The target was a Zn-dependent hydroxyacylglutathione hydrolase from Paenibacillus.

Target sequence: MTAREMHAQEVAMKAIDREELFILDVRNPSDFEEWKIEGRNFQLLNIPYFDLIDGVEEILDQIPSELEVLVVCAKEGSSIMVADMLAEQGRSVAYLKGGMKAGANILYR

Starting nanobody, numbered sequentially rather than by an antibody scheme: QVQLVESGGGLVQAGGSLRLSCAASGSLEDVDAMGWYRQAPGKQRELVAAINNDDRLKYADSVKGRFTLSRDNAKNTVYLQMNSLKPEDTAVYYCNVIDDGNYWGQGTQVTVSS

Co-folded model of the target and the binder:
């Protein structure tokens, strides 16, 4: 169906509680290298949105089918689109409300 | 909330050219991606050309060398220059902007006669 919305406070609490979370960051590599969401038990994968603009089929083997995947971008537009593509492929997905820009004051380390 | 208005479509003979314009109601300088899609009758909408916020360009193989995507950020406008048009290019062309949401124009018809 459609991806659920996840808020930065939930992500921060998951990091504090050492919960597992798979994060697909679709920002450009330079933005990802500058800063990224981190957590002890978080898994991160960076694939720029532009590599996914035609679909996600080629990267599905890198995306777990048994865990919820959080898709993040700078704002919301590209993360919602990628999350919806992944949901169509049967993944359990969320996107970060407001993107990295809105979540920075809570999540930046 | 970005509103997009396409213009420049129409009827043209094969080999001809058209220039599509897409005027945005807001700034395009910091959007994630922008570009053009098209949909021919009975077909799925397909990407034609897109540019991201690092100025990386992507074109469908069927239009490479014939179409050129450009933008004018001062005018908040995206352009698609279509040269050497073929009947296979006949479609409704849609402007697309990806920012804090996914925004689409209403579409403009391009018809290429043989």
């Amino acid at each position: 169906m459609t991806a659920r919305e996840m808020h930065a406070q939930e992500v921060a609490m998951k990091a504090i509680d050492r919960e597992e979370l798979f994060i697909l960051d679709v920002r450009n590599p330079s933005d990802f290298e500058e800063w990224k969401i981190e957590g002890r038990n978080f898994q991160l994968l960076n694939i720029p949105y532009f590599d996914l603009i035609d679909g996600v089929e080629e990267i599905l083997d890198q995306i777990p089918s048994e865990l919820e995947v959080l898709v993040v971008c700078a704002k919301e537009g590209s993360s919602i689109m990628v999350a919806d593509m992944l949901a169509e492929q049967g993944r359990s997905v969320a996107y970060l409300k407001g993107g990295m820009k809105a979540g920075a004051n809570i999540l930046y380390r | 909330q970005v509103q997009l208005v396409e213009s420049g479509g129409g009827l043209v003979q094969a080999g001809g050219s058209l220039r599509l314009s897409c005027a945005a109601s807001g700034s395009l300088e910091d959007v994630d991606a922008m570009g053009w899609y098209r949909q021919a009758p009975g077909k799925q909408r397909e990407l034609v050309a897109a540019i991201n916020n690092d100025d990386r360009l992507k074109y469908a193989d069927s239009v490479k060398g014939r179409f050129t995507l450009s933008r004018d950020n001062a005018k908040n406008t995206v352009y698609l220059q279509m040269n050497s048009l073929k009947p296979e290019d006949t479609a409704v062309y849609y402007c697309n902007v990806i920012d804090d949401g996914n925004y689409w124009g209403q579409g403009t018809q391009v018809t290429v006669s043989s």

All structures and binding effects described here were predicted by computation, and none was measured.

## Mutant 1

Changing the nanobody's Ile51 to Phe (CDR2) and Gly101 to His (CDR3) reduced predicted binding. Phe51, like Ile, only grazed target Phe50, and His101 only brushed target Glu76 and Gly77. Binder Ala50 lost its packing against Phe50, which may have outweighed new hydrogen bonds elsewhere. The starting nanobody remained the working design.

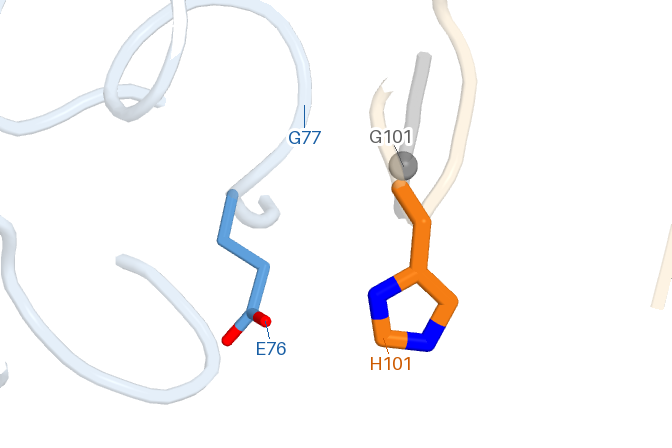
Gly101 to His near target Glu76 and Gly77, with the old residue gray, the new orange and the target's blue. Only one of the repeated predictions is pictured each time, with dashes for its possible hydrogen bonds; the discussion ignores those that don't recur across predictions.

## Mutant 2

With Glu29 to Ala (CDR1) and Asn53 to Ser (CDR2), computed binding went up. Position 29 made no lasting contact in either form. Ser53 preserved the hydrogen bond to target Asn28, and its smaller size may have let binder Asp54 settle against that residue. Both mutations were kept.

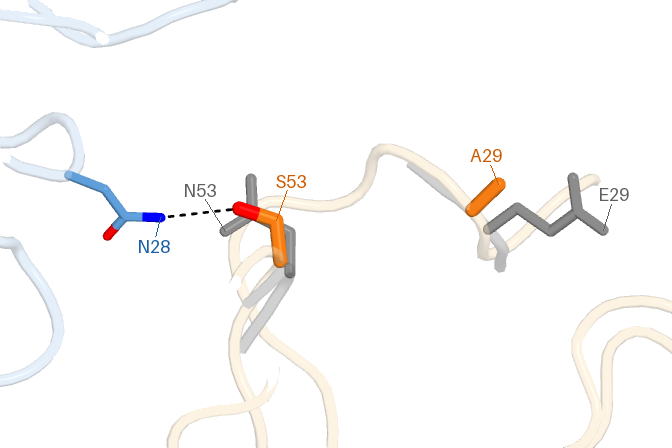
Asn53 to Ser and Glu29 to Ala, with target Asn28.

## Mutant 3

Ala50 to Trp with Asn52 to Lys, both in CDR2, scored below the working design and was dropped. Trp50 spread across target Tyr49, Phe50 and Ile53, but Lys52 gave up Phe50 and a hydrogen bond to target Asn28 for contact with Tyr49. The larger side chains may have crowded this hydrophobic patch.

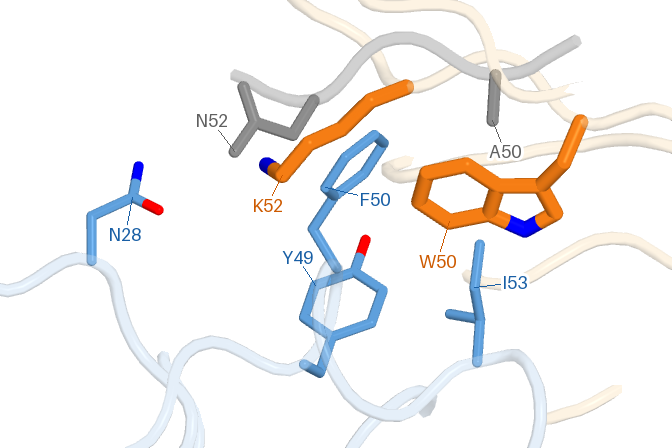
Ala50 to Trp and Asn52 to Lys, with target Asn28, Tyr49, Phe50 and Ile53.

## Mutant 4

Asp30 to Trp (CDR1) with Ala50 to Tyr was predicted to be strongly deleterious and was discarded. Asp30 had lain near target Lys75 and Lys101, a suitable setting for an acid, and Ala50 against target Phe50. The mutant could not be placed reliably, so its contacts were unknown.

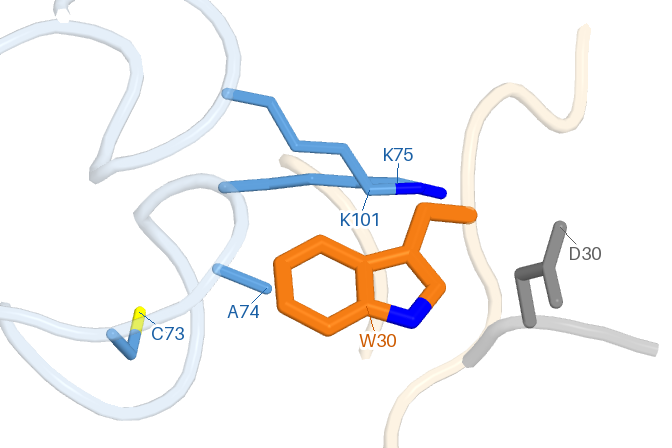
Asp30 to Trp, overlaid on the working design's pose, with target Cys73, Ala74, Lys75 and Lys101.

## Mutant 5

Ala33 to Ser (CDR1) and Asn96 to Lys (CDR3) improved predicted binding and were carried forward. Ser33 touched target Tyr49 and Phe50 more lightly than Ala had, and Lys96 just reached target Met81. The gain may have been indirect: binder Asp32 exchanged its contacts with target Ser78 for a salt bridge to Lys75 and a backbone hydrogen bond to Tyr49. Binder Asp30 also gained a backbone hydrogen bond to Lys75, although Ser53 lost its bond to target Asn28.

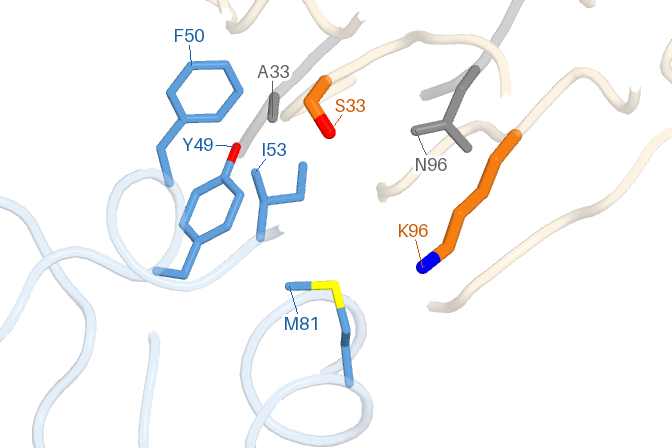
Ala33 to Ser and Asn96 to Lys, with target Tyr49, Phe50, Ile53 and Met81.

## Mutant 6

Computed binding went down sharply with Ala50 to Phe and Ile98 to Thr (CDR3). The new ring reached target Ile53, but the smaller, polar Thr98 lost the hydrophobic contact with target Met81. Binder Asp32 also lost its salt bridge. Neither mutation was kept.

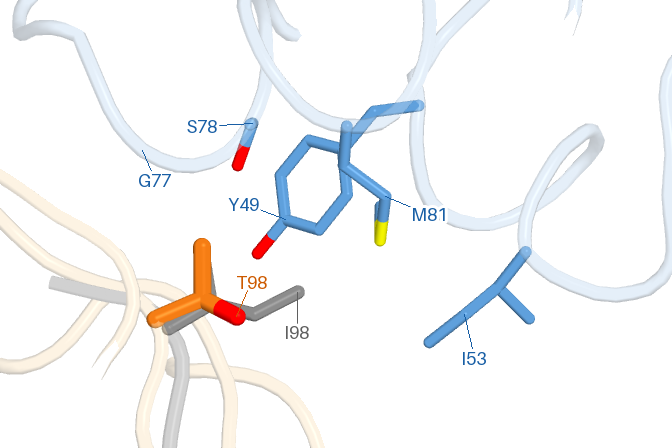
Ile98 to Thr, with target Tyr49, Ile53, Gly77, Ser78 and Met81.

## Mutant 7

A mutant combining Asp30 to Gly with the reversion Lys96 to Asn was predicted to bind far worse and was set aside. Gly30 lost the backbone hydrogen bond to target Lys75, perhaps because glycine loosened the loop. Position 96 still only skimmed target Met81, but binder Asn102 lost its hydrogen bond to the backbone of target Gly77.

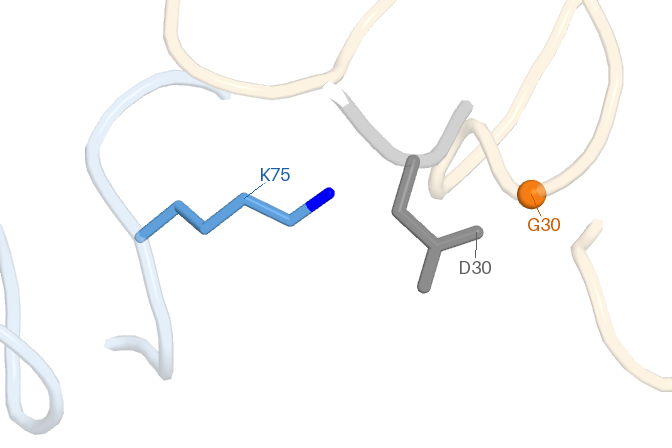
Asp30 to Gly, with target Lys75.

## Mutant 8

Ser33 to Val with Asn52 to Leu scored far below the working design, which was retained. Ser33 had bordered target Tyr49, Phe50 and Ile53, and Asn52 had rested on Phe50. Nonpolar replacements might seem suited to that surface, but no dependable model of the complex emerged to explain the loss.

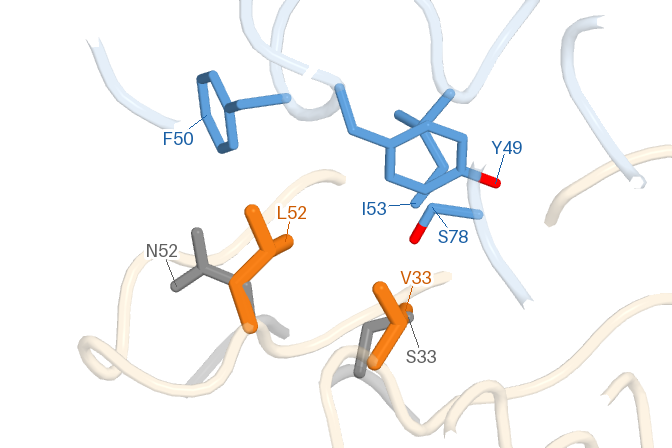
Ser33 to Val and Asn52 to Leu, with target Tyr49, Phe50, Ile53 and Ser78.

## Mutant 9

Asp32 to Val (CDR1) and Leu57 to Phe (CDR2) greatly reduced predicted binding and were rejected. Uncharged Val32 lost the salt bridge to target Lys75 and the backbone hydrogen bond to Tyr49, while Phe57 lost a marginal contact with target Phe50. The nanobody shifted, its Ile98 leaving target Gly77 for Tyr49 and Ile53, which suggested that Asp32 had helped to orient it.

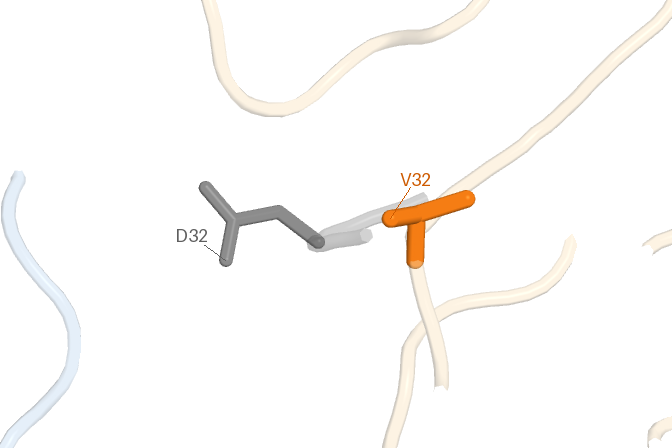
Asp32 to Val, with the old binder overlaid on the new pose and no target residue close enough to draw.

## Mutant 10

Asp32 to Gln with Ser33 to Val was predicted to be highly deleterious and was not adopted. Gln32 hydrogen-bonded to target Tyr49, and Val33 pressed against Tyr49 and Phe50. However, target Lys75 lost both its salt bridge with binder Asp32 and its hydrogen bond with Asp30. Added packing apparently could not replace these polar links.

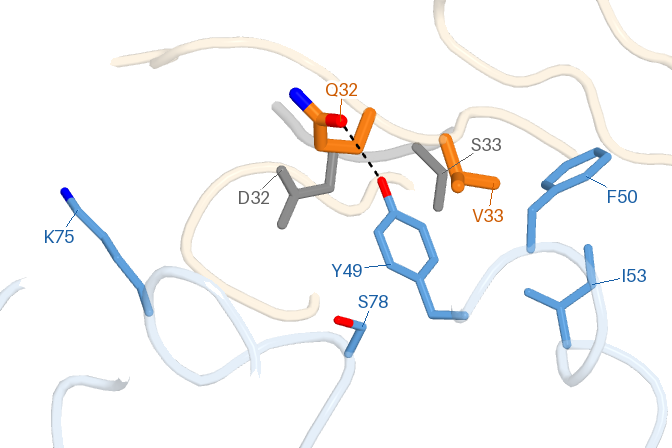
Asp32 to Gln and Ser33 to Val, with target Tyr49, Phe50, Ile53, Lys75 and Ser78.

## Mutant 11

After the binder mutations Asp54 to Gly (CDR2) and Lys96 to Asn, computed binding went down. Lacking a side chain, Gly54 lost the hydrogen bond to target Asn28. As in mutant 7, binder Asn102 released target Gly77, hinting that Lys96 supported the shape of CDR3. The working design was unchanged.

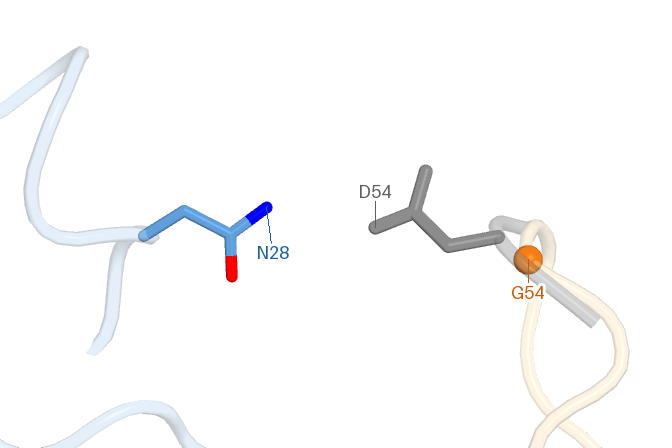
Binder Asp54 to Gly, with target Asn28.

## Mutant 12

Met34 to Ser (CDR1) with Asp100 to His (CDR3) scored above the working design and replaced it. His100 kept the main-chain hydrogen bond with target Gly77 and added packing against Lys75. Binder Asp99 also gained packing with Lys75, and Asp32 with target Tyr49, although binder Lys58 lost a hydrogen bond. The closer fit may explain the gain; position 34 made no stable contact, but an indirect contribution remained possible.

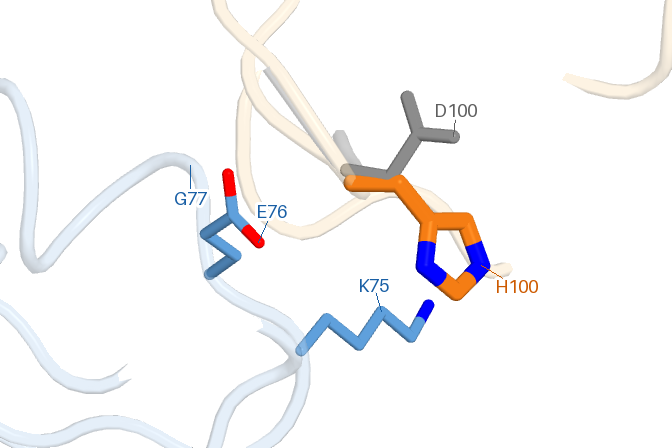
Asp100 to His, with target Lys75, Glu76 and Gly77.

## Mutant 13

The CDR2 pair Asn52 to Met and Arg56 to Val was predicted to bind much worse and was dropped. Both original residues had lain against target Phe50, and Arg56 had formed a salt bridge with target Asp51 that valine could not make. The mutant's binding geometry was too uncertain to interpret.

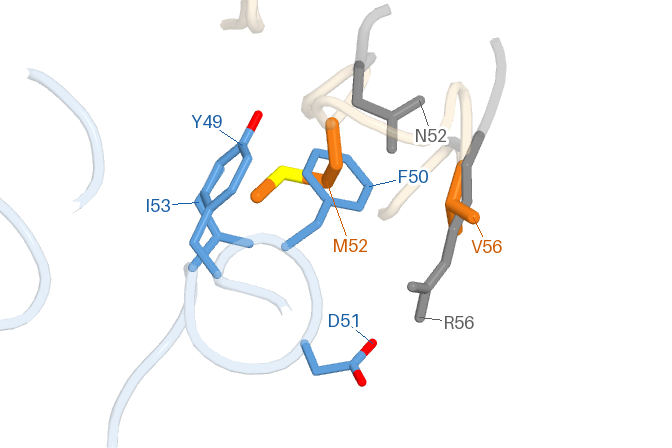
Asn52 to Met and Arg56 to Val, overlaid on the working design's pose, with target Tyr49, Phe50, Asp51 and Ile53.

## Mutant 14

With Ser33 to Tyr and Asn102 to Tyr (CDR3), predicted binding was greatly reduced. Tyr33 extended from target Tyr49 to Phe50 and Ile53, while Tyr102 met target Ile80 and Met81 and hydrogen-bonded to Asp84. Yet binder positions 100 and 102 lost their bonds to the backbone of target Gly77, suggesting that the added bulk displaced CDR3. Both mutations were discarded.

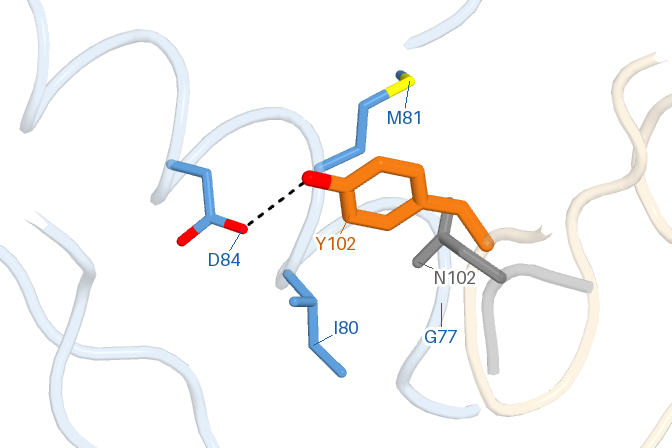
Asn102 to Tyr, with target Gly77, Ile80, Met81 and Asp84.

## Mutant 15

Arg56 to Asp with Leu57 to Pro scored far below the working design and was rejected. No reliable complex was obtained. An acid in place of Arg56 could have repelled its former partner, target Asp51, and proline could have distorted the CDR2 backbone near target Phe50.

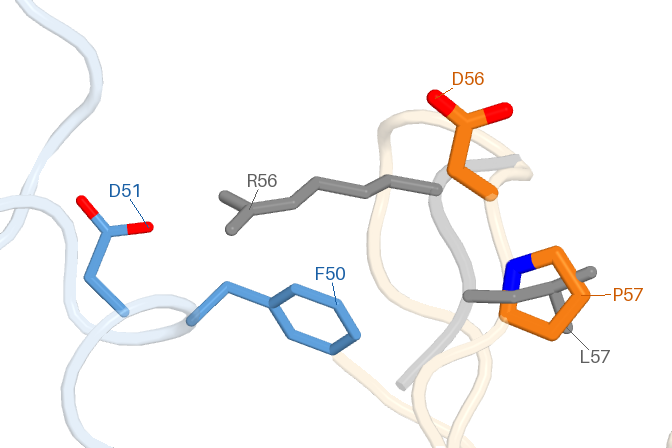
Arg56 to Asp and Leu57 to Pro, overlaid on the working design's pose, with target Phe50 and Asp51.

## Mutant 16

Changing binder Asp30 to Tyr and Asp54 to Thr was predicted to be deleterious. Tyr30 preserved the backbone hydrogen bond to target Lys75, whereas Thr54 lost the bond to target Asn28, the more evident candidate for the decline. Neither mutation was kept.

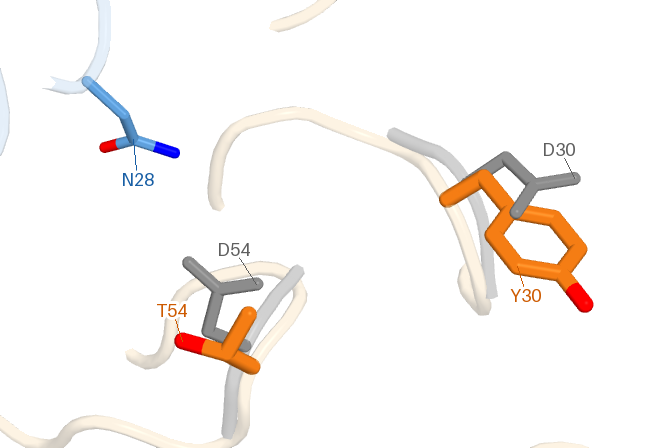
Binder Asp30 to Tyr and Asp54 to Thr, with target Asn28.

## Final design and target preferences

Mutant 12 was the best design overall and was predicted to bind far better than the start, with a confidently modelled interface. It carried Glu29 to Ala, Ala33 to Ser, Met34 to Ser, Asn53 to Ser, Asn96 to Lys and Asp100 to His.

Final sequence: QVQLVESGGGLVQAGGSLRLSCAASGSLADVDSSGWYRQAPGKQRELVAAINSDDRLKYADSVKGRFTLSRDNAKNTVYLQMNSLKPEDTAVYYCKVIDHGNYWGQGTQVTVSS

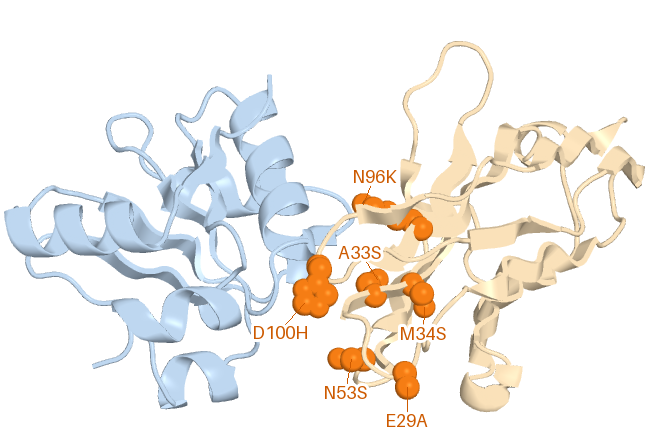
The final complex, with the target pale blue, the binder pale orange and side chains that differ from the start as orange spheres.

Because mutations came in pairs, preferences at single positions remained inferences. Around target Tyr49, Phe50 and Ile53, the predictions favored compact binder residues: Ser33, Ala50 and Asn52. Beside them, framework Leu47 supplied hydrophobic contact, and the long, basic Arg56 and Lys58 lay against Phe50 while pairing with target Asp51 and Asp54, respectively. The binder's own Asp54 was favored as a hydrogen-bond partner for target Asn28.

Near target Lys75, the favored design kept the acidic Asp30, Asp32 and Asp99, but had His at position 100. Its hydrophobic Ile98 covered target Met81, while Asp99, His100 and Asn102 held the backbone of target Gly77, possibly helped by Lys96. Leu47, Lys58 and Asp99 were never varied, so their roles rested on modelled contacts alone.

The predictions disfavored mutants with aromatics at binder position 50, larger residues at 33 or 52, or replacements of Asp30, Asp32, Asp54, Arg56 or Ile98. Overall, they favored preserving salt bridges and backbone hydrogen bonds over adding hydrophobic bulk.